# Mutating an antibody Fv against janus-B

The target is sex-regulated protein janus-B (janB) from *Drosophila pseudoobscura pseudoobscura*.

Target sequence: MKILNCFSLIGQCAKPILRTYTSPAADLLKLPRVDIKEGKLRYLLLSVYIHGETKHARTVVRGWNTDSHDDIYYKNVRAMEKLGLCTKCLGGGKMDNDESARKIKIHGSCKTFGAANHHKTKEILLSSSKYKNFNITVKK

Starting antibody: VH: EVQLVESGGGLVKPGGSLRLSCAASGFTFSDYAMSWVRQTPEKRLEWVATISSGGSYTYFPDSVQGRFTISRDNAKNSLYLQMNSLRAEDTAVYYCTRDEYGDYEGFDYWGQGTTVTVSS VL: DIVMTQTPLSLSVTPGQPASISCKSSQSLLDSDGNTYLNWYLQKPGQSPQLLIYEVSNRFSGVPDRFSGSGSGTDFTLKISRVEAEDVGVYYCMQGTHFPYTFGGGTKVEIK

Predicted structure:
Amino acid sequence: MKILNCFSLIGQCAKPILRTYTSPAADLLKLPRVDIKEGKLRYLLLSVYIHGETKHARTVVRGWNTDSHDDIYYKNVRAMEKLGLCTKCLGGGKMDNDESARKIKIHGSCKTFGAANHHKTKEILLSSSKYKNFNITVKK
Amino acid sequence: EVQLVESGGGLVKPGGSLRLSCAASGFTFSDYAMSWVRQTPEKRLEWVATISSGGSYTYFPDSVQGRFTISRDNAKNSLYLQMNSLRAEDTAVYYCTRDEYGDYEGFDYWGQGTTVTVSS
Amino acid sequence: DIVMTQTPLSLSVTPGQPASISCKSSQSLLDSDGNTYLNWYLQKPGQSPQLLIYEVSNRFSGVPDRFSGSGSGTDFTLKISRVEAEDVGVYYCMQGTHFPYTFGGGTKVEIK
């Protein structure tokens, strides 16, 4: 069984085998909206939702210090499927997250998933308690 | 015009320490990551250290990890390289470089270099 | 670490004739963002390195159009259509796709 059934190409989610899927809405609400590392990052904008129930979708930002956007995607897909959740990638890009300067630069794209809406990413970052007072810029 | 001026090179014994400085001008220093690149007597170029635009992260190749420290003072437009536990193989000309994230992924402007010689 | 191999190690060129320098990487330099971060630098005698070409084929500001870069994946080429005396020096390729950043060993170009 491919975990990749939730891949954006097919739009379907494999049914997870979980002992505790009785509260998937609560699991979705517990997800950090922002999970980004410090430094030069690749990032993805992801839509996470309950399998078969698109009305509970939530948009999250994930940015890690990896060589590949695909690594970020597959790790997040695996983590979400353990919670009974499906993932759709809305695009990606790059960030320079300089936390001591309270500055984030957002730009670029992802070959596999295209460019994310960087202004939406900025809105999500500014909605978080950690980044709400950061100077966040988007490079065209 | 972008200018990078290194200083602090000299002769030092193996196991010794040295601190290099780089004065930057002609651009908004705090907007750029900065790097050090060295050129060995054999004319090989080696990346040595990078620091983020705000100074919050640094990284190094294995050859200098744990011995070198990079820092910056954005108020003074200055970049520093602290070199400890120096070895003969650290003998090189050390260049201050501007590291442009995004379009160039590398070093677009270079200083004139400062020479470090490690010998007994 | 990504090994960058340049050929030839040196090149003696008659003025006005073309020159070509090869750079091969030990693995693909295509980034997951769709770009290839392969740069070319020239170090003229007694000077520091200067950027010539970035992202395979883009000339840096002030670089004459006789310099051109090409290639993809692991194979890259710098061409000088008509070598001039001011083009003498050591040429280096460099990759910025993978950490750590690495340089080729250099190609010395001289006038015969």
């Amino acid at each position: 069984m491919k975990i990749l059934n939730c891949f954006s190409l097919i739009g379907q989610c494999a049914k997870p085998i979980l002992r505790t899927y009785t509260s998937p809405a609560a699991d979705l609400l517990k997800l950090p909206r922002v999970d980004i590392k410090e430094g030069k990052l690749r990032y993805l904008l992801l839509s996470v939702y309950i399998h078969g129930e698109t009305k509970h979708a939530r948009t999250v930002v994930r940015g890690w210090n990896t060589d590949s956007h695909d690594d970020i995607y597959y790790k997040n897909v695996r983590a979400m499927e353990k919670l009974g959740l499906c993932t759709k990638c809305l695009g990606g890009g790059k960030m320079d997250n300089d936390e001591s300067a309270r500055k984030i630069k957002i730009h670029g794209s992802c070959k596999t998933f295209g460019a994310a809406n960087h202004h939406k990413t900025k809105e999500i970052l500014l909605s978080s308690s950690k980044y709400k007072n950061f100077n966040i810029t988007v490079k065209k | 015009e972008v200018q990078l001026v290194e200083s602090g090179g000299g002769l030092v014994k193996p196991g010794g320490s040295l601190r290099l400085s780089c004065a930057a001008s002609g651009f908004t220093f705090s907007d750029y990551a900065m790097s050090w690149v060295r050129q060995t007597p054999e004319k090989r170029l080696e990346w040595v250290a990078t620091i983020s635009s705000g100074g919050s992260y640094t990284y190094f190749p294995d050859s200098v990890q744990g011995r070198f420290t990079i820092s910056r003072d954005n108020a003074k437009n200055s970049l520093y390289l602290q070199m400890n536990s120096l070895r003969a193989e650290d003998t090189a000309v050390y260049y201050c470089t501007r590291d442009e994230y995004g379009d160039y992924e590398g070093f677009d402007y270079w200083g004139q270099g400062t020479t470090v010689t490690v010998s007994s | 670490d990504i090994v960058m191999t340049q050929t030839p190690l040196s090149l003696s060129v008659t003025p006005g004739q073309p020159a070509s320098i090869s750079c091969k990487s030990s693995q693909s330099l295509l980034d997951s963002d769709g770009n290839t971060y392969l740069n070319w630098y020239l170090q003229k005698p007694g000077q520091s390195p200067q950027l010539l070409i970035y992202e395979v084929s883009n000339r840096f500001s002030g670089v004459p159009d006789r310099f051109s870069g090409s290639g993809s994946g692991t194979d890259f080429t710098l061409k000088i259509s008509r070598v001039e005396a001011e083009d003498v020096g050591v040429y280096y390729c460099m990759q910025g796709t993978h950490f750590p950043y690495t340089f080729g060993g250099g190609t010395k170009v001289e006038i015969k």

Every structure here, and every gain, loss or lack of change, is computed rather than measured.

## The binding loops of both chains

Variant 1: What happens on mutating H:Ser30 to Asp, H:Ala33 to Tyr and L:Asn35 to Lys? (H: and L: mark the heavy and light chains, target residues have no prefix, and each chain is numbered sequentially.) The starting antibody, our baseline, has no reliable placement on janB, so its contacts are unknown.

Result: Predicted binding stays just as poor. The variant cannot be placed reliably either, and the baseline stands.

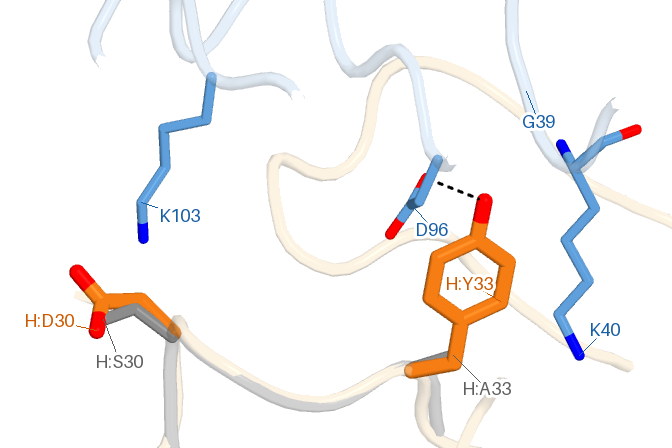
H:Ala33 to Tyr and H:Ser30 to Asp, with old side chains gray, new ones orange, and target residues Gly39, Lys40, Asp96 and Lys103 blue. Only one of the repeated predictions is pictured each time, with dashes for its possible hydrogen bonds; some don't hold up in repeat predictions, and the text doesn't count them.

Variant 2: What about H:Tyr101 to Trp in CDR-H3, L:Asn35 to Arg in CDR-L1 and L:Phe99 to Tyr in CDR-L3?

Result: The set is expected to make no difference. No convincing interface emerges, and it is dropped.

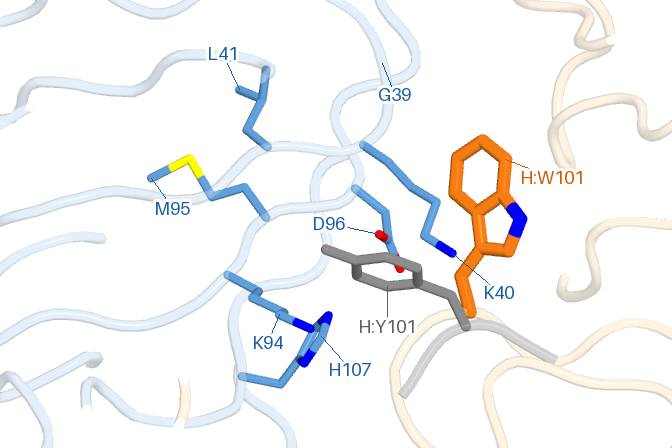
H:Tyr101 to Trp, with target residues including Lys94, Met95, Asp96 and His107.

Variant 3: How does L:Asn35 to Lys fare alongside two larger CDR-L3 rings, L:His98 to Tyr and L:Phe99 to Trp?

Result: By the model, this antibody is no more likely to bind. Its position remains uncertain, and nothing is kept.

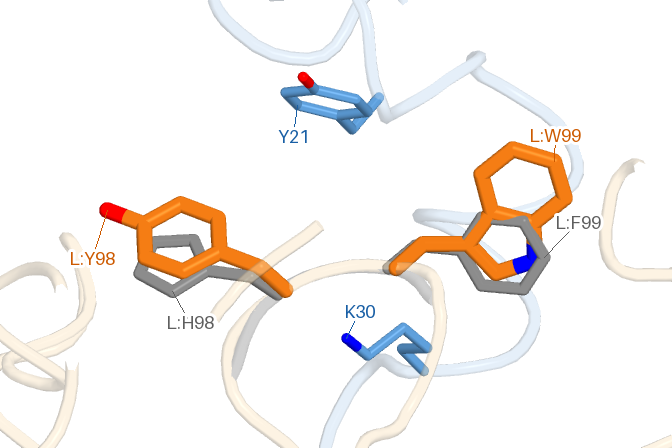
L:Phe99 to Trp and L:His98 to Tyr with Tyr21 and Lys30, the baseline overlaid on the variant's pose.

Variant 4: What if L:Asn35 to Lys is paired with H:Ala33 to Trp in CDR-H1?

Result: The prediction is as poor as before. The much larger side chain brings no dependable docking, so the baseline stays.

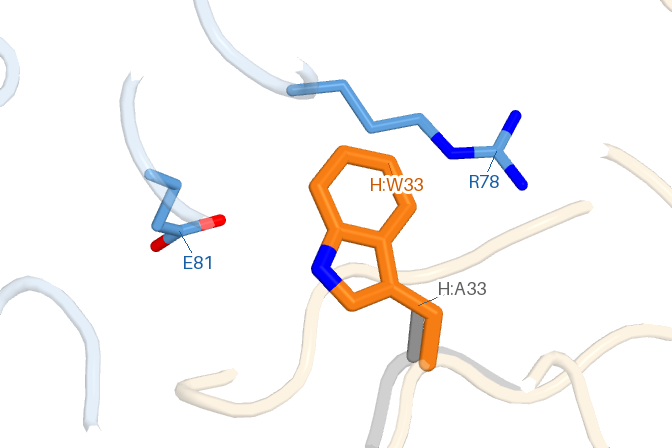
H:Ala33 to Trp with Arg78 and Glu81, the baseline overlaid on the variant's pose.

Variant 5: And if L:Asn35 to Lys comes with H:Tyr57 to Trp in CDR-H2?

Result: The pair is expected neither to help nor to hurt and is dropped. There are still no trustworthy contacts to interpret.

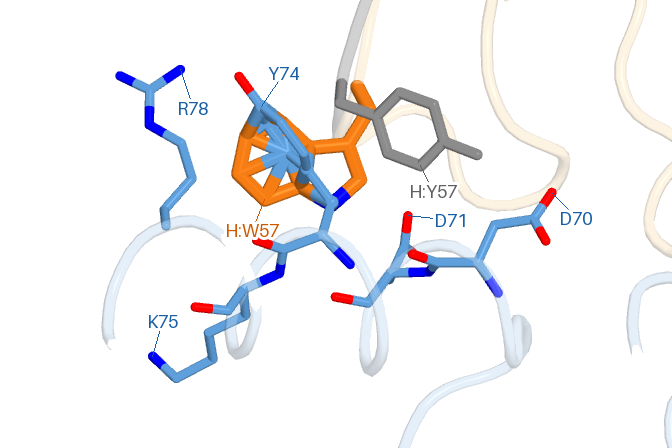
H:Tyr57 to Trp with Asp70, Asp71, Tyr74, Lys75 and Arg78, the baseline overlaid on the variant's pose.

Variant 6: What follows from H:Thr50 to Tyr and H:Ser53 to Tyr in CDR-H2, H:Asp99 to Tyr in CDR-H3, and L:Tyr101 to Trp in CDR-L3?

Result: These mutations are predicted to boost binding greatly, and all four enter the baseline. The antibody now has a defined site. H:Tyr53 lies against Asp96, Asp98 and Lys105, hydrogen-bonds to Asp96 and Lys105, and uses its backbone to bond with Asp98. H:Tyr50 and L:Trp101 rest against Lys40, which H:Tyr99 grazes.

Aromatic rings plausibly suit this charged surface because they can cover the hydrocarbon stems of lysines, while tyrosine also offers a hydroxyl to polar groups. No single mutation can be given the credit.

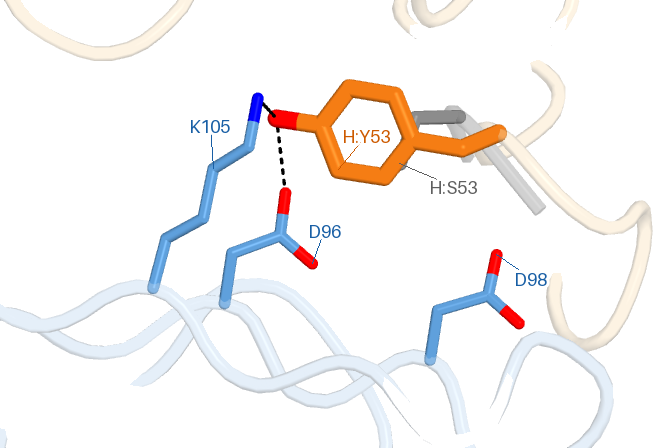
H:Ser53 to Tyr, with Asp96, Asp98 and Lys105.

## Around CDR-H3

Variant 7: What comes of H:Ala33 to Ser, H:Thr97 to Ala, H:Tyr101 to Trp and L:Asn35 to Lys? Of the old residues, only H:Tyr101 consistently meets janB, lying against Asp96, Lys105 and His107 and hydrogen-bonding to the Met95 backbone.

Result: The combination is expected to help and becomes the baseline. H:Trp101 gives up that hydrogen bond but spreads across Lys94, Met95, Asp96, Lys105, Ile106, His107 and Lys139. H:Ser33 brushes Asp96, while the other two make no lasting contact. The salt bridge to Lys94 passes from H:Glu105 to L:Asp31, and H:Tyr53 loses its backbone bond to Asp98.

Wider coverage of the target's strands by the larger ring is a likely contributor, though it is not isolated. The same mutation did not rescue variant 2, so it may need an established interface.

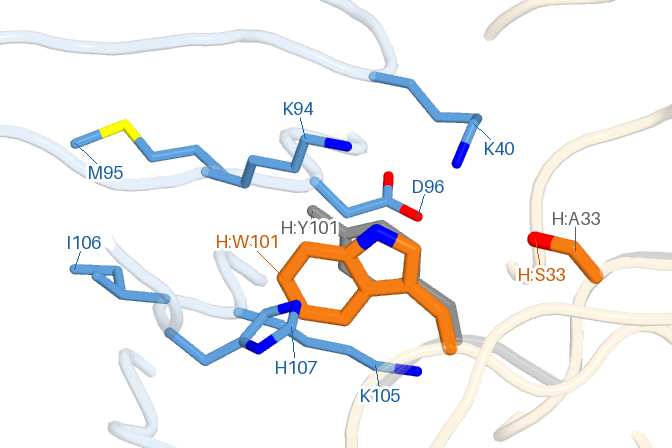
H:Tyr101 to Trp and H:Ala33 to Ser, with target residues including Lys94, Asp96, Lys105 and His107.

Variant 8: What does added bulk do at three positions without stable target contacts: H:Tyr104 to Trp, H:Gly106 to Ala and L:Met94 to Trp?

Result: It is predicted to diminish binding and is discarded. None of the new residues engages janB, although H:Glu100 gains a salt bridge to Lys139. The contacts do not explain the decline; crowding within the antibody is one possibility.

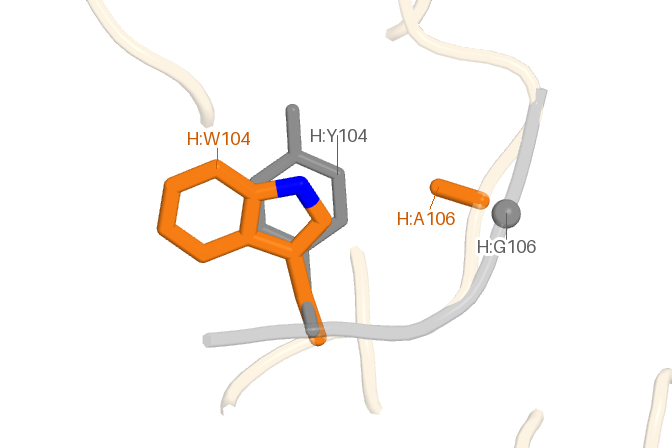
H:Tyr104 to Trp and H:Gly106 to Ala, with no target residue close enough to draw.

Variant 9: Does it matter to shorten H:Glu100 to Asp, when the glutamate has no regular target partner in this baseline?

Result: Predicted binding is about the same, so glutamate stays. H:Asp100 just reaches Lys139, and salt bridges form from H:Asp103 to Lys139 and H:Glu105 to Lys94. Losses may offset these: H:Tyr53 leaves Ala101, L:Leu30 leaves Lys111, and L:Tyr37 loses its hydrogen bond to Lys94.

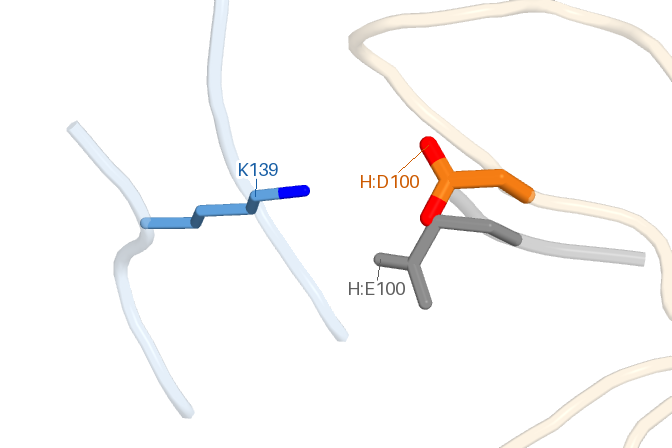
H:Glu100 to Asp, with Lys139.

Variant 10: How do H:Tyr104 to Trp and H:Gly106 to Ala fare with L:Gly96 to Ala? None of the old residues keeps contact with janB.

Result: By the model, binding is about equally likely, and the baseline holds. The new residues do not engage the target either. H:Glu100 pairs with Lys139 and L:Phe99 meets Lys40, while the L:Leu30 contact with Lys111 and the L:Tyr37 bond to Lys94 disappear. Comparison with variant 8 suggests that L:Trp94 was costly there, or that L:Ala96 compensates here.

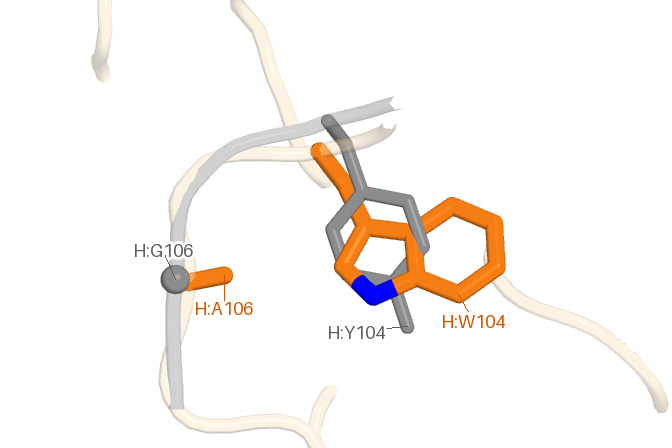
H:Tyr104 to Trp and H:Gly106 to Ala, with no target residue in drawing range.

Variant 11: What about H:Tyr104 to Leu and L:Gly96 to Ser, at two of those same noncontacting positions?

Result: This pair is predicted to boost binding and joins the baseline. Neither new residue holds on to janB, and L:Tyr37 loses its bond to Lys94, so contacts do not account for the gain. An effect on loop shape or packing is possible.

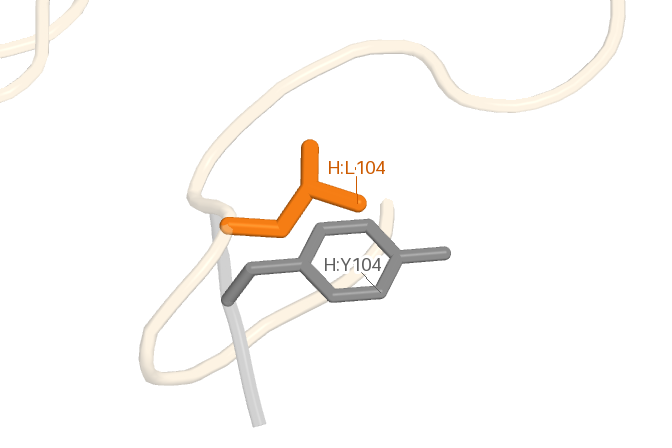
H:Tyr104 to Leu, with no target residue near enough to show.

Variant 12: What happens on mutating H:Gly106 to Ala and returning L:Ser96 to Gly, when neither has a lasting target contact?

Result: The change is expected to hurt and is not kept. Both positions remain unengaged, but H:Tyr99 loses a hydrogen bond to Lys40. Either mutation might shift the loops around that lysine.

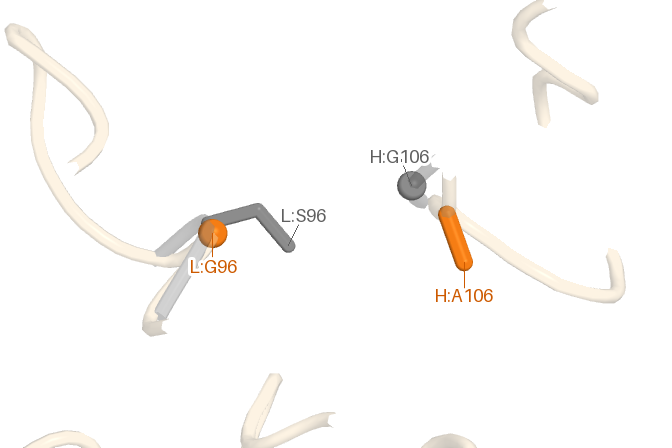
H:Gly106 to Ala and L:Ser96 to Gly, with no target residue close enough to draw.

## CDR-H2, CDR-H3 and the light-chain loops

Variant 13: What is the effect of H:Ser56 to Met with H:Gly102 to Asn? H:Ser56 sits against Asp98 and Ser100 and hydrogen-bonds to Glu38, Ser100 and, through its backbone, Asp98. H:Gly102 lightly touches His107 and Lys139.

Result: The variant is far less likely to bind, by the model, and is rejected. It no longer docks reliably. Methionine lacks serine's hydroxyl and may not fit this polar spot, though replacing the flexible glycine could also distort CDR-H3.

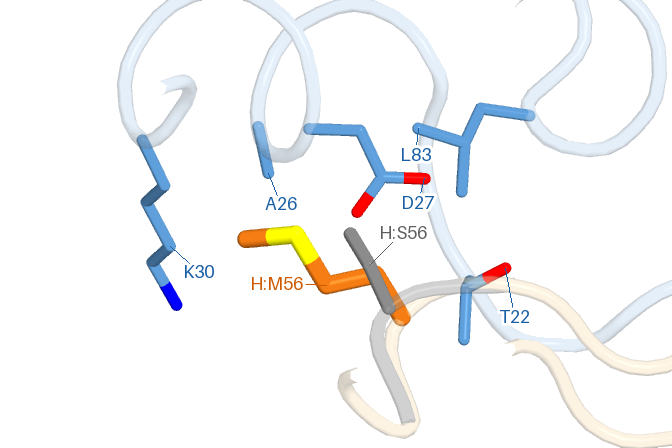
H:Ser56 to Met with Thr22, Ala26, Asp27, Lys30 and Leu83, the baseline overlaid on the variant's pose.

Variant 14: What does L:Lys35 to Arg do alone, given that the lysine has no consistent target partner?

Result: Little change in binding is expected, and lysine stays. Arginine keeps the charge and likewise finds no partner, which may explain the tie. Elsewhere, H:Asp31 loses its salt bridge to Lys103 and H:Trp101 its backbone bond to Lys139.

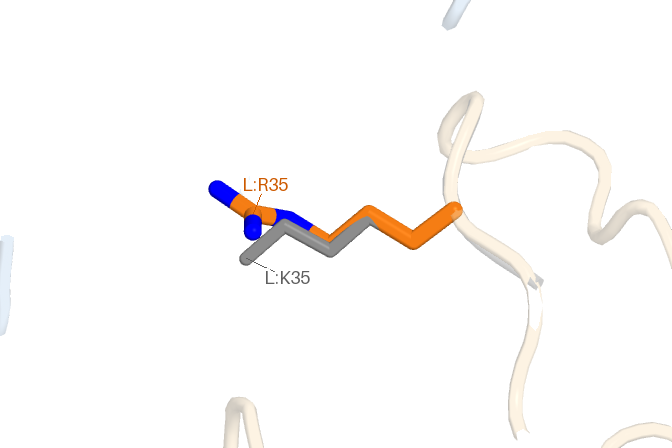
L:Lys35 to Arg, with no target residue in drawing range.

Variant 15: What if H:Glu100 to Tyr accompanies H:Gly106 to Ala and L:Ser96 to Gly? In the current baseline H:Glu100 forms a salt bridge with Lys139, while the other two lack stable contacts.

Result: The trio is predicted to diminish binding and is set aside. The salt bridge goes, and none of the new residues engages janB. Losing the charge may matter, but the other two mutations were already unfavorable together in variant 12.

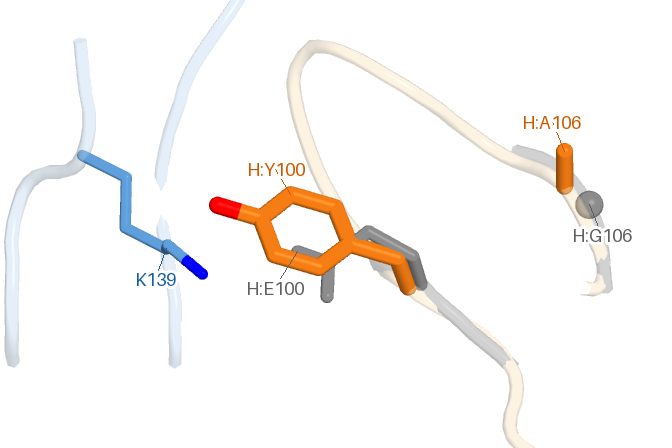
H:Glu100 to Tyr and H:Gly106 to Ala, with Lys139.

Variant 16: How does the antibody respond to H:Asp103 to Glu, L:Thr97 to Glu and L:His98 to Arg? H:Asp103 grazes His107 and Lys140, L:Thr97 just reaches Arg42, and L:His98 has no regular partner.

Result: The model rates it more likely to bind, and all three mutations are carried forward. L:Glu97 forms a salt bridge with Arg42, and L:Arg98 lies against Asp67 and forms another. H:Glu103 only brushes His107. Matching opposite charges probably outweighs the loss of the contacts that H:Tyr57 and H:Tyr59 made with Lys40, though the mutations are not tested separately.

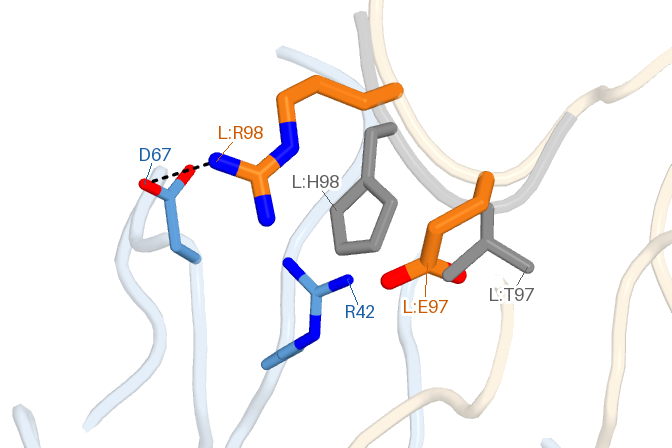
L:His98 to Arg and L:Thr97 to Glu, with Arg42 and Asp67.

Variant 17: What follows from H:Gly106 to Ala, L:Lys35 to Arg and L:Phe99 to Tyr? Of these, only L:Phe99 has a steady contact, resting against Lys40.

Result: The set is expected to hurt slightly, so the baseline remains. L:Tyr99 only skims Lys40, although H:Tyr57 and H:Trp101 now lean on it, and L:Arg35 grazes His107. Looser packing at L:Tyr99 or reduced flexibility at H:Ala106 could be responsible.

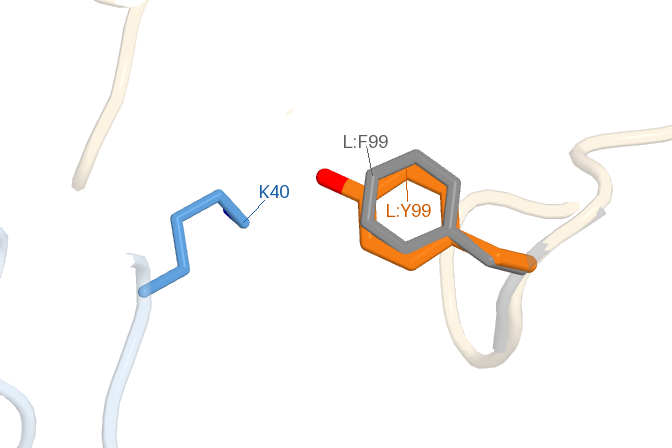
L:Phe99 to Tyr, with Lys40.

Variant 18: What about H:Gly54 to Tyr, where the glycine's backbone hydrogen-bonds to Asp98?

Result: This single mutation is predicted to diminish binding sharply and is rejected. The model can no longer settle on a placement. The CDR-H2 turn probably needs glycine's small size or backbone freedom to wrap around Asp98.

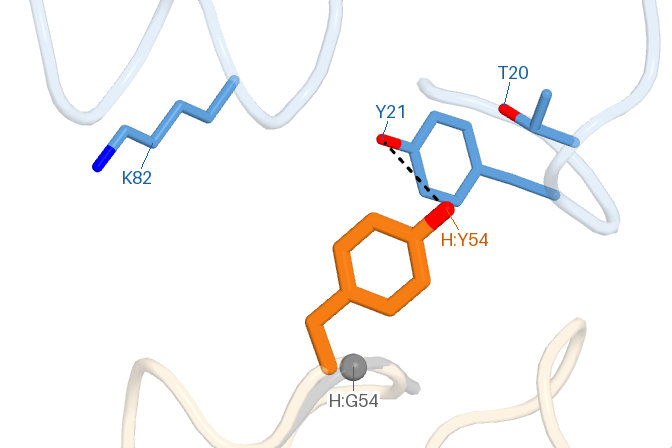
H:Gly54 to Tyr with Thr20, Tyr21 and Lys82, the baseline overlaid on the variant's pose.

## The whole interface

The best design is variant 16, which also carries the mutations of variants 6, 7 and 11. It has a confidently modelled interface and is predicted to bind far better than the start.

Final antibody: VH: EVQLVESGGGLVKPGGSLRLSCAASGFTFSDYSMSWVRQTPEKRLEWVAYISYGGSYTYFPDSVQGRFTISRDNAKNSLYLQMNSLRAEDTAVYYCARYEWGELEGFDYWGQGTTVTVSS VL: DIVMTQTPLSLSVTPGQPASISCKSSQSLLDSDGKTYLNWYLQKPGQSPQLLIYEVSNRFSGVPDRFSGSGSGTDFTLKISRVEAEDVGVYYCMQSERFPWTFGGGTKVEIK

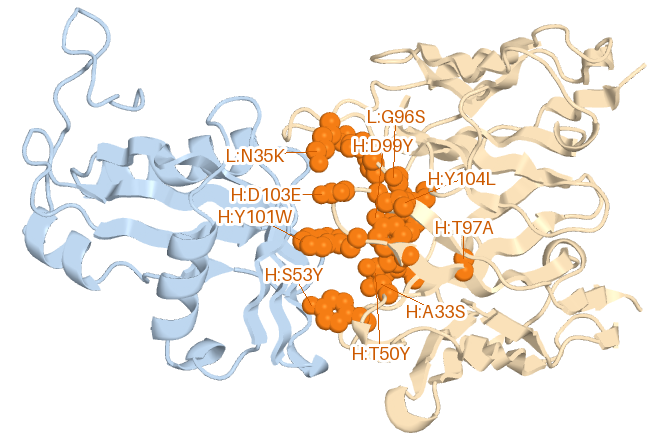
The final complex, with janB pale blue, the antibody pale orange and side chains that differ from the start as orange spheres.

The predictions favor aromatic side chains over janB's lysine-rich strands. H:Tyr53 covers Asp96, Lys103 and Lys105, H:Trp101 spans Lys94 to Asp96 and Lys105 to His107, and H:Tyr99 and L:Phe99 meet Lys40.

Around these rings, they favor complementary charges: H:Asp31 with Lys103, H:Glu100 with Lys139, H:Glu105 with Lys40, L:Asp31 and L:Asp33 with Lys94, L:Asp31 and L:Glu97 with Arg42, and L:Arg98 with Asp67. They also favor small residues where H:Ser52, H:Gly54, H:Gly55 and H:Ser56 all hydrogen-bond to Asp98, and where L:Ser32 meets Ser68, His69 and Lys111. H:Leu104 and L:Ser96 are favored as a pair, apparently indirectly.

The clearest thing to avoid, by these predictions, is bulk in the CDR-H2 turn, at H:Gly54 and probably H:Ser56. L:Met94 to Trp and H:Gly106 to Ala also merit caution: neither is tested alone, but neither appears in any variant predicted to boost binding.